# Fitting an antibody to a DUF2442 protein

The surface this antibody covers combines aromatic side chains, several of them on helices, with aspartates spread mostly over strands and loops. It belongs to a DUF2442 domain-containing protein from the Bacteroidota/Chlorobiota group. All structures and binding effects here are inferred by computation, not observed in experiments.

Target sequence: MVSITNYYLKGDKKIHFYFSDGTDKTIDFDSFIGDDDLSQPLSDHAYFQKVALYENGRGIYWPNDYDFCPDFLHQYEADEKIMVKDHN

Starting antibody Fv: VH: EVQLLESGGGLVQPGGSLRLSCAASGFTFSNYAMSWVRQAPGKGLEWVSAIYGSGSLTYYADSVKGRFTISRDNSKNTLYLQMNSLRAEDTAVYYCVKALNKGGYAHSSSFDSWGRGTTVTVSS VL: QSVLTQPPSVSEAPGQRVTIACSGSSSDIRARSASWYQQLPGKAPTLLIYYADRRPSGVSDRFSGSKSGTSASLAISGLQSEDEADYYCAAYDDSSDSNVFGGGTKVTVL

Folding the sequences together gives this model.
Amino acid sequence: MVSITNYYLKGDKKIHFYFSDGTDKTIDFDSFIGDDDLSQPLSDHAYFQKVALYENGRGIYWPNDYDFCPDFLHQYEADEKIMVKDHN
Amino acid sequence: EVQLLESGGGLVQPGGSLRLSCAASGFTFSNYAMSWVRQAPGKGLEWVSAIYGSGSLTYYADSVKGRFTISRDNSKNTLYLQMNSLRAEDTAVYYCVKALNKGGYAHSSSFDSWGRGTTVTVSS
Amino acid sequence: QSVLTQPPSVSEAPGQRVTIACSGSSSDIRARSASWYQQLPGKAPTLLIYYADRRPSGVSDRFSGSKSGTSASLAISGLQSEDEADYYCAAYDDSSDSNVFGGGTKVTVL
């Protein structure tokens, strides 16, 4: 089980996370926003910026208690994971 | 309309195995975590296992760790529970349940759709 | 391990209000994400309340939820004979990284 040691907002609906195992990644939350009462408020940029971290890095949440666990965020891969190889 | 239909229950001797299936329809199956919840005769509800939408993360109650394996086939909209080394205390109705929302704490306790259940009886 | 405690039964006259407490044994219980289920006799459970105080579409506003600390509460107002059922709370337990259910509460309409 991992925890979130730090994060920062990267613009739009993106958050960059640092995990307790030394890994980090950016996650785009646009894919989680639907018409339901929990996720729909995230479509508002000012509301999205109100994200907070649970004690001991055990997840993130918004004011309406919509939340995400560190294990999910750590393992999440979007449909378009880009691998770039330098040819220089 | 979300529909969840369990199958594969039956009578089995201690130490035996069963594989439960849950056919899902009415939603984009791969977007949602799924769980198994069981209820022994005359008893309360007990969460058993959960699997995230991609199948990459699985969780188990201590009572079933090492004996049960949750899996899913997103191309067939089907959730599975492989139950090995069955014991009398595994006797229960097993419910297939769908998590309320995508992402989040999908292995949490918010199950917005339940199947009818399938009965597993472990008896010598 | 962490436990969710519910009274085994409550009863009240028709039209009255009952409340069912769901008490977490420690701060590891996430009462803010607590959910409530109704199980009618011989039926599968159905979701009444999620995230402590939210109702899914189609659930009567006679059902309401609240939270305080590690505890959650379900209220049923305007009690009807159709409300006779078992009611379960559930929450995530951080200490065991698992879901837990309360023991259930039988509601009887007198």
């Amino acid at each position: 089980m991992v925890s979130i040691t730090n994060y920062y907002l990267k613009g739009d609906k993106k958050i960059h996370f640092y995990f307790s195992d030394g890994t980090d990644k950016t996650i785009d939350f646009d894919s989680f926003i639907g018409d339901d009462d929990l996720s729909q408020p995230l479509s508002d940029h000012a509301y999205f910026q109100k994200v907070a971290l649970y004690e001991n890095g055990r997840g993130i949440y918004w004011p309406n208690d919509y939340d995400f666990c560190p294990d999910f965020l750590h393992q999440y891969e979007a449909d378009e994971k880009i691998m770039v190889k330098d040819h220089n | 309309e979300v529909q969840l239909l369990e199958s594969g229950g039956g009578l089995v001797q201690p130490g035996g195995s069963l594989r439960l299936s849950c056919a899902a329809s009415g939603f984009t199956f791969s977007n949602y975590a799924m769980s198994w919840v069981r209820q022994a005769p005359g008893k309360g509800l007990e969460w058993v296992s959960a699997i995230y939408g991609s199948g990459s993360l699985t969780y188990y109650a201590d009572s079933v760790k090492g004996r049960f394996t949750i899996s899913r086939d997103n191309s067939k909209n089907t959730l599975y529970l492989q139950m090995n080394s069955l014991r009398a205390e595994d006797t229960a109705v097993y419910y297939c349940v769908k998590a309320l929302n995508k992402g989040g704490y999908a292995h949490s306790s918010s199950f917005d759709s339940w199947g009818r259940g399938t009965t597993v009886t472990v008896s010598s | 391990q962490s436990v969710l405690t519910q009274p085994p039964s409550v009863s009240e006259a028709p039209g009255q209000r009952v409340t069912i407490a769901c008490s977490g044994s420690s701060s590891d219980i996430r009462a803010r994400s607590a959910s409530w289920y109704q199980q009618l006799p011989g039926k599968a459970p159905t979701l009444l309340i999620y995230y402590a105080d939210r109702r899914p579409s189609g659930v009567s506003d006679r059902f309401s939820g609240s939270k305080s600390g590690t505890s959650a509460s379900l209220a049923i107002s305007g009690l009807q004979s159709e409300d006779e059922a078992d009611y379960y709370c559930a929450a995530y337990d951080d200490s065991s990284d698992s879901n837990v259910f309360g023991g259930g509460t039988k509601v009887t309409v007198l």

Numbering runs sequentially along each chain, not by an antibody scheme. Antibody residues are marked heavy or light, and all others belong to the target.

At the start, heavy CDR-H2 lies against target D71, F72 and Q75, while CDR-H3 reaches Y66 through C69. The light chain covers L38 and offers positive charges to D65 and D67. Each mutant is built on, and compared with, the best design so far, called the reference.

## 1. Heavy G55V

Heavy G55 has no lasting contact with the target, so what happens when it becomes valine?

The swap is expected to help, and this mutant becomes the reference. Valine rests against target F72, Q75 and Y76, probably covering aromatic surface that glycine leaves exposed. Farther away, light D94 gains a backbone hydrogen bond to R58.

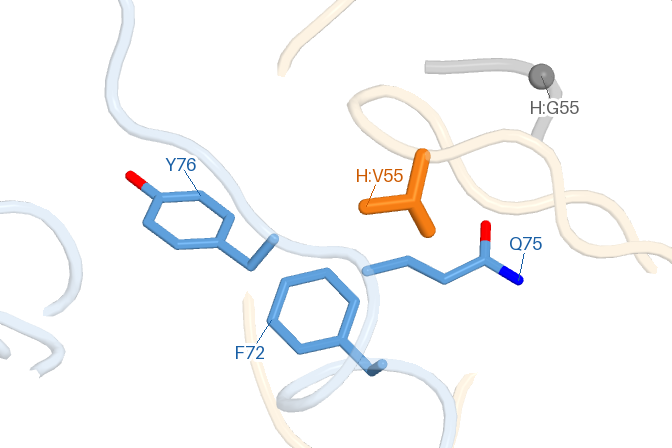
Heavy G55V beside target F72, Q75 and Y76, with the old binder overlaid on the new pose, the old side chain gray, the new one orange and target residues blue. The close-ups each come from a single predicted structure, whose polar contacts are dashed; some don't hold up in repeat predictions, and the text doesn't count them.

## 2. Heavy S108N

What does asparagine do in place of heavy S108, a CDR-H3 residue with no regular target partner?

Little change is expected, so the reference stands. Asparagine only grazes target D67, apparently too lightly to matter.

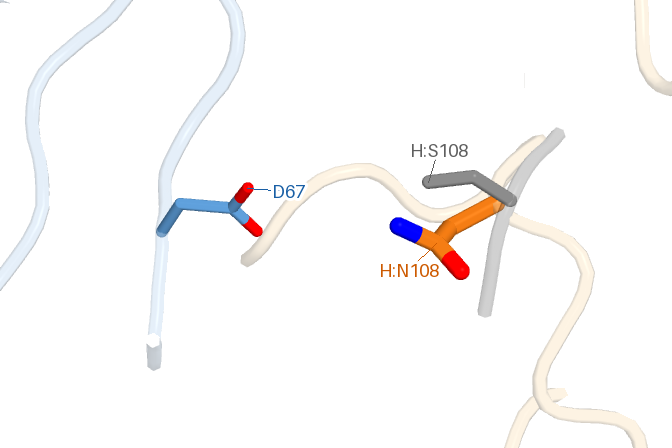
Heavy S108N near target D67.

## 3. Heavy N101E and light Y50R

Heavy N101 leans on target Y66, and light Y50 on L38. How do glutamate and arginine fare in their places?

The pair is expected to hurt and is dropped. Both contacts survive and glutamate also reaches L38, but its charge sits near D36, where repulsion is plausible. Heavy K102 gains F32, while heavy Y105 loses F68, C69 and its hydrogen bond to the R58 backbone. Either swap could be responsible.

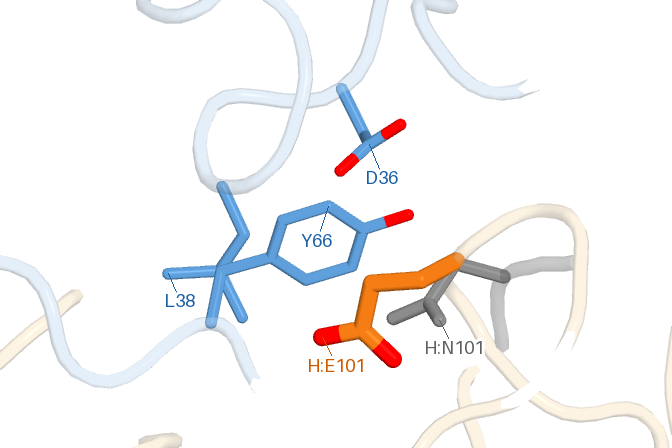
Heavy N101E with target D36, L38 and Y66.

## 4. Heavy S54D and light D94P

Heavy S54 brushes target F72 and Y76, while light D94 holds R58 through a salt bridge and a backbone hydrogen bond. What if they become aspartate and proline?

The expected effect is neutral, and neither is kept. Aspartate settles against both rings, and heavy G104 gains a backbone hydrogen bond with C69, but proline hardly reaches R58. Gains and losses may cancel.

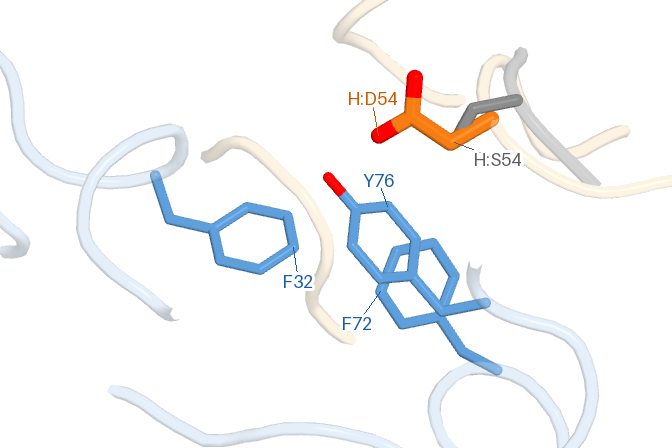
Heavy S54D with target F32, F72 and Y76.

## 5. Heavy G104W and heavy Y105F

Heavy G104 skims target D67, F68 and C69, while heavy Y105 presses on them and hydrogen bonds to the R58 backbone. What comes of tryptophan and phenylalanine here?

This mutant is expected to neither help nor hurt, leaving the reference in place. Tryptophan meets F32, Y66, F68 and F72, with hydrogen bonds to Y66 and, backbone to backbone, C69. Phenylalanine keeps the ring contacts and adds target Y54, but lacks the hydroxyl for R58, and heavy V55 loses Y76. Those losses may offset the extra packing.

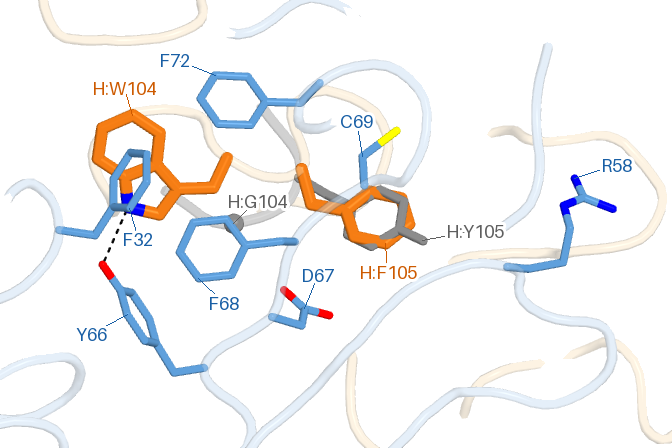
Heavy G104W and Y105F among target F32, R58, Y66, D67, F68, C69 and F72.

## 6. Heavy L57W and heavy G103A

Heavy L57 lies across target D71, F72 and Q75, and heavy G103 just reaches F68. How does the interface respond to tryptophan and alanine?

Together they are expected to hurt, so both are discarded. Alanine meets Y66, but tryptophan retains only Q75 and the pose shifts. Heavy V55 loses F72 and Q75, and heavy Y59 loses its hydrogen bond to D71. Tryptophan may be too bulky for the leucine's place.

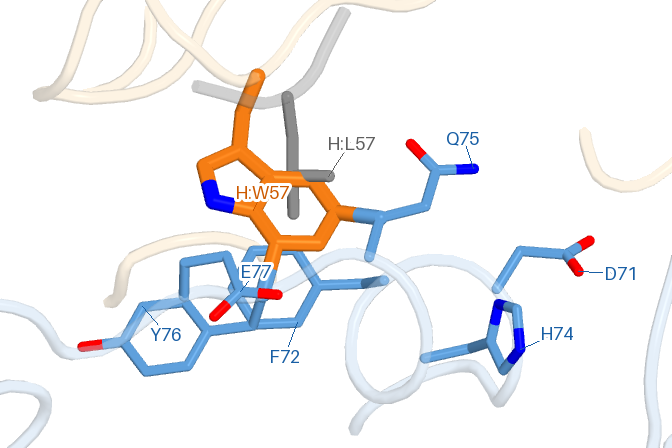
Heavy L57W near target D71, F72, Q75 and Y76, with the old binder overlaid on the new pose.

## 7. Heavy S56D

Heavy S56 makes only glancing contact with target Q75. Does a negative charge matter here?

No real difference is expected, and serine stays. Aspartate is just as marginal against Q75, which suggests a peripheral position, although light D94 loses its backbone hydrogen bond to R58.

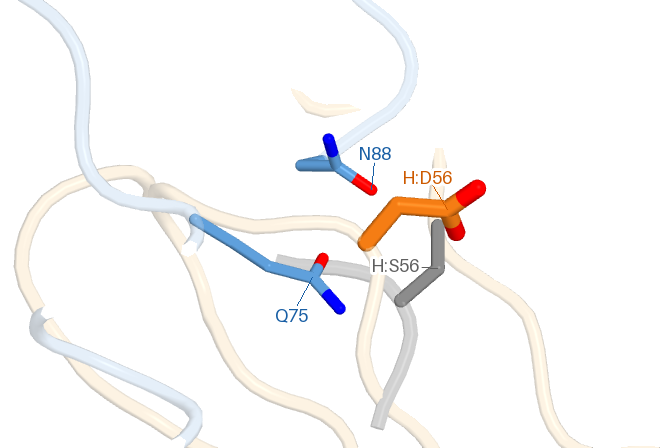
Heavy S56D with target Q75 and N88.

## 8. Heavy N101A and heavy S108N

What if heavy N101, which rests on target Y66, shrinks to alanine while the unengaged heavy S108 again becomes asparagine?

This combination is expected to help, and both swaps enter the reference. Alanine keeps Y66 and asparagine brushes D67. Heavy K102 gains F32 and light R30 hydrogen bonds to target Y54, though heavy Y59 gives up its bond to D71.

Since heavy S108N alone looks neutral, the benefit probably comes from alanine or from the pairing. A small, uncharged side chain may let the loop settle beside Y66 without repelling D36.

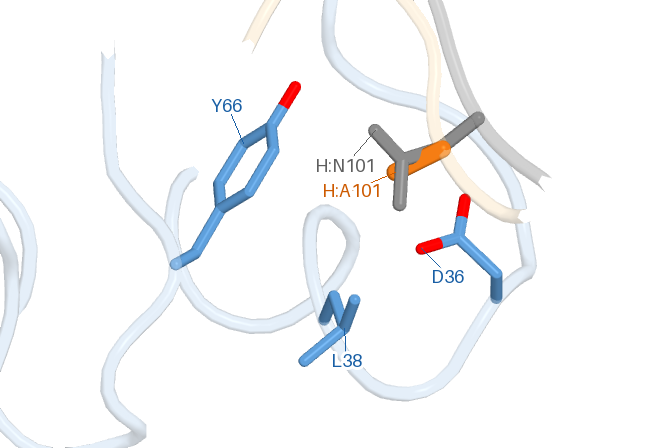
Heavy N101A with target D36, L38 and Y66.

## 9. Heavy Y59F and light Y51K

Heavy Y59 now only skirts target C69 and D71, while light Y51 contacts L38 and D65 and hydrogen bonds to D67. What do phenylalanine and lysine change?

Binding is expected to stay about level, so the reference holds. Phenylalanine has no stable contact. Lysine keeps L38 and D65, bonds to the D65 backbone and forms a salt bridge with D67, perhaps trading one adequate polar arrangement for another.

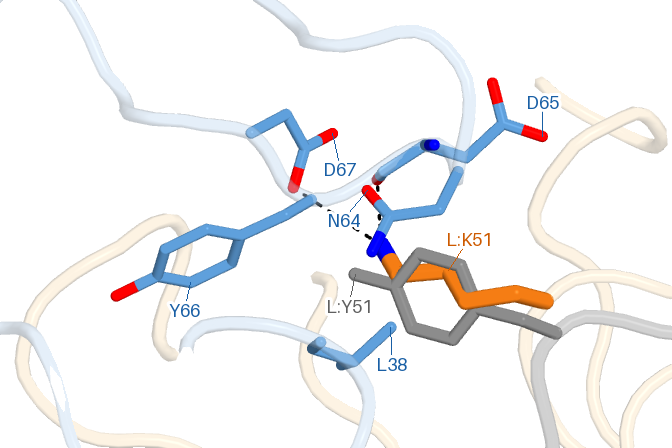
Light Y51K with target L38, N64, D65, Y66 and D67.

## 10. Heavy Y105R and light S33G

Heavy Y105 spans target D67, F68 and C69 and bonds to the R58 backbone, while light S33 has no consistent partner. How do arginine and glycine compare?

The swaps are expected to hurt and are left behind. Arginine preserves the R58 bond and adds a salt bridge with D67, but loses F68. Glycine remains unengaged, and light R30 lets go of target Y54. The new charge pair may not repay the lost aromatic packing, though glycine could also loosen its loop.

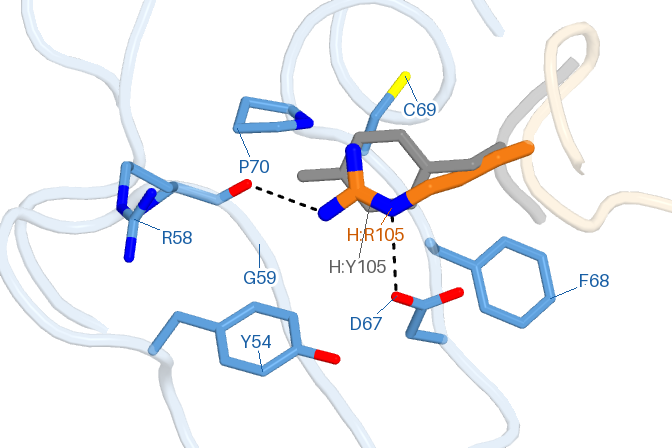
Heavy Y105R with target Y54, R58, D67, F68 and C69.

## 11. Heavy Y52M

Heavy Y52 sits against target F72. What happens with methionine there?

This single swap is expected to hurt, so tyrosine stays. Methionine still touches F72, but heavy A101 loses Y66 and light D94 loses its salt bridge with R58. A rigid ring may brace the interface better than a flexible chain does.

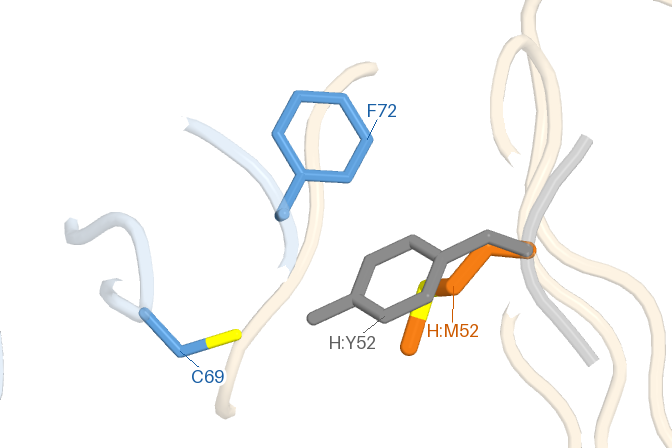
Heavy Y52M with target C69 and F72.

## 12. Heavy S54Y and heavy S110Y

Heavy S54 lightly touches target F72 and Y76, and heavy S110 has no persistent contact. What does tyrosine at both positions do?

The two rings are expected to help, making this the new reference. Heavy Y54 nestles against F32, F72 and Y76, while heavy Y110 covers L38. Light Y50 picks up D37, and light Y51 gains N64 while losing L38 and its bond to D67. Greater burial of nonpolar surface is a likely reason, though neither swap can be credited alone.

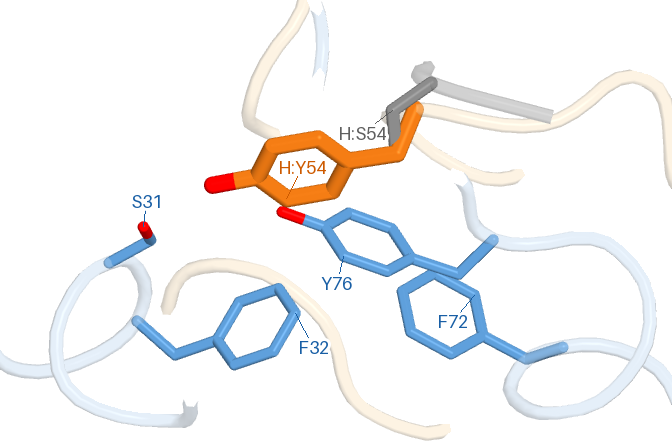
Heavy S54Y with target S31, F32, F72 and Y76.

## 13. Heavy N31G and heavy S56D

Heavy N31 has no settled target contact, and heavy S56 grazes Q75. What follows from glycine and aspartate?

The expected result is a tie, and the reference is retained. Contacts are essentially unchanged, consistent with both positions lying outside the core of the interface.

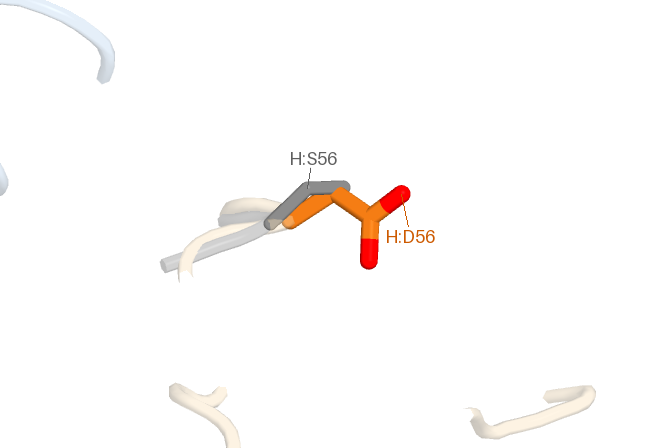
Heavy S56D, with no target residue close enough to be drawn.

## 14. Heavy L57Y and light R32Y

Heavy L57 contacts target D71, F72 and Q75, and light R32 forms a salt bridge with D65. What if both become tyrosine?

This mutant is expected to hurt badly and is set aside. Heavy Y57 only brushes M1 and D71, light Y32 scarcely meets D65, and light R30 loses its salt bridge with D67. Weakening helix packing and charge pairing at once may explain the size of the drop.

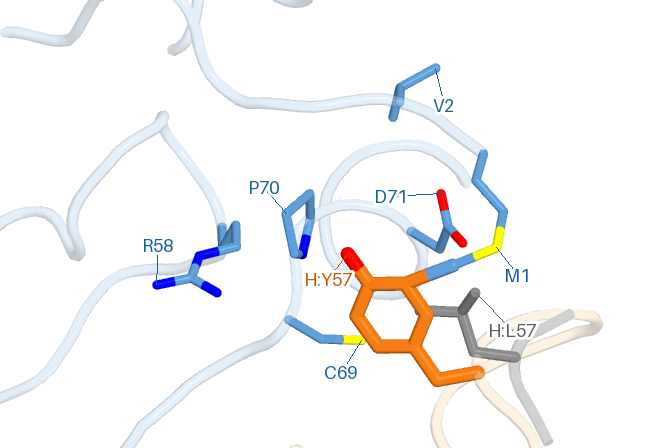
Heavy L57Y near target M1, C69, P70 and D71, with the old binder overlaid on the new pose.

## 15. Heavy L57P and light S33N

With heavy L57 on target D71, F72 and Q75, and light S33 now hydrogen bonded to D65, what do proline and asparagine bring?

They are expected to hurt a great deal, and the reference is unchanged. Asparagine keeps the D65 bond, but proline contacts only C69. Heavy Y52 and V55 both lose target F72, and heavy Y54 loses F32, despite new hydrogen bonds elsewhere. Proline seems the likelier cause, possibly by reshaping CDR-H2, but it is not tested alone.

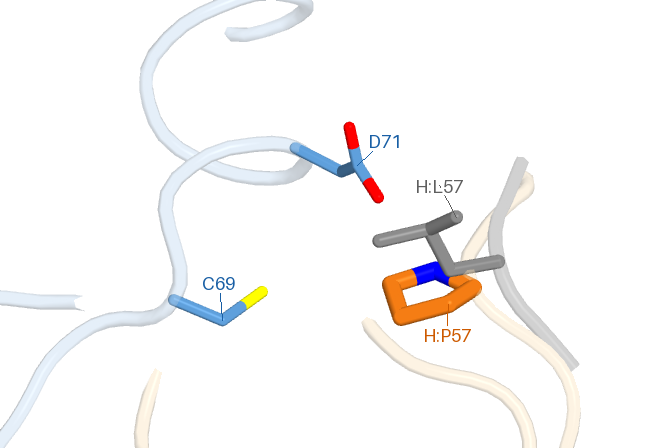
Heavy L57P near target C69 and D71, with the old binder overlaid on the new pose.

## The resulting antibody

Mutant 12 is the best overall, carrying heavy S54Y, G55V, N101A, S108N and S110Y with the original light chain. It is predicted to bind far better than the starting design, through a confidently modelled interface.

Final sequence: VH: EVQLLESGGGLVQPGGSLRLSCAASGFTFSNYAMSWVRQAPGKGLEWVSAIYGYVSLTYYADSVKGRFTISRDNSKNTLYLQMNSLRAEDTAVYYCVKALAKGGYAHNSYFDSWGRGTTVTVSS VL: QSVLTQPPSVSEAPGQRVTIACSGSSSDIRARSASWYQQLPGKAPTLLIYYADRRPSGVSDRFSGSKSGTSASLAISGLQSEDEADYYCAAYDDSSDSNVFGGGTKVTVL

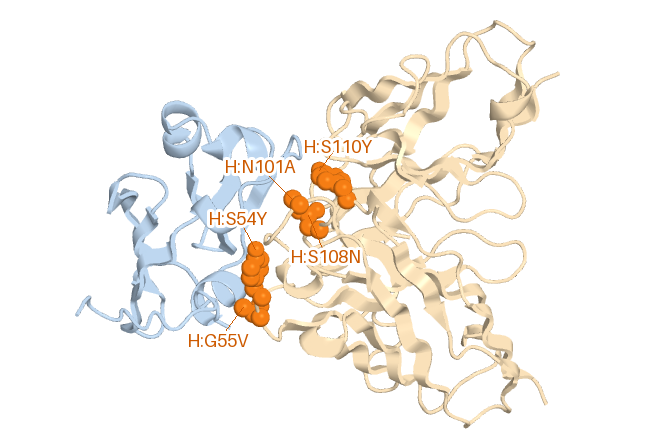
The final complex, with the target pale blue, the antibody pale orange and side chains that differ from the start as orange spheres.

## What this target wants from a binder

The predictions favor a hydrophobic CDR-H2 around target F72, with tyrosines at heavy 52 and 54, valine at heavy 55 and leucine at heavy 57. In CDR-H3 they favor small heavy A101 beside Y66, heavy K102 reaching S31 and F32, an aromatic ring at heavy 105 over F68, and heavy Y110 on L38. On the light chain, the favored design keeps positive light R30 and R32 facing target D67 and D65, with hydrogen bonds from light S33, Y50 and Y51.

The predictions disfavor methionine at heavy 52. With less certainty, because the swaps come in pairs, they also argue against large rings or proline at heavy 57, an acid at heavy 101 near D36, arginine at heavy 105 and removing the charge of light R32. Extra contacts appear most useful when they preserve the existing packing on the target's aromatic rings and the salt bridges to its aspartates.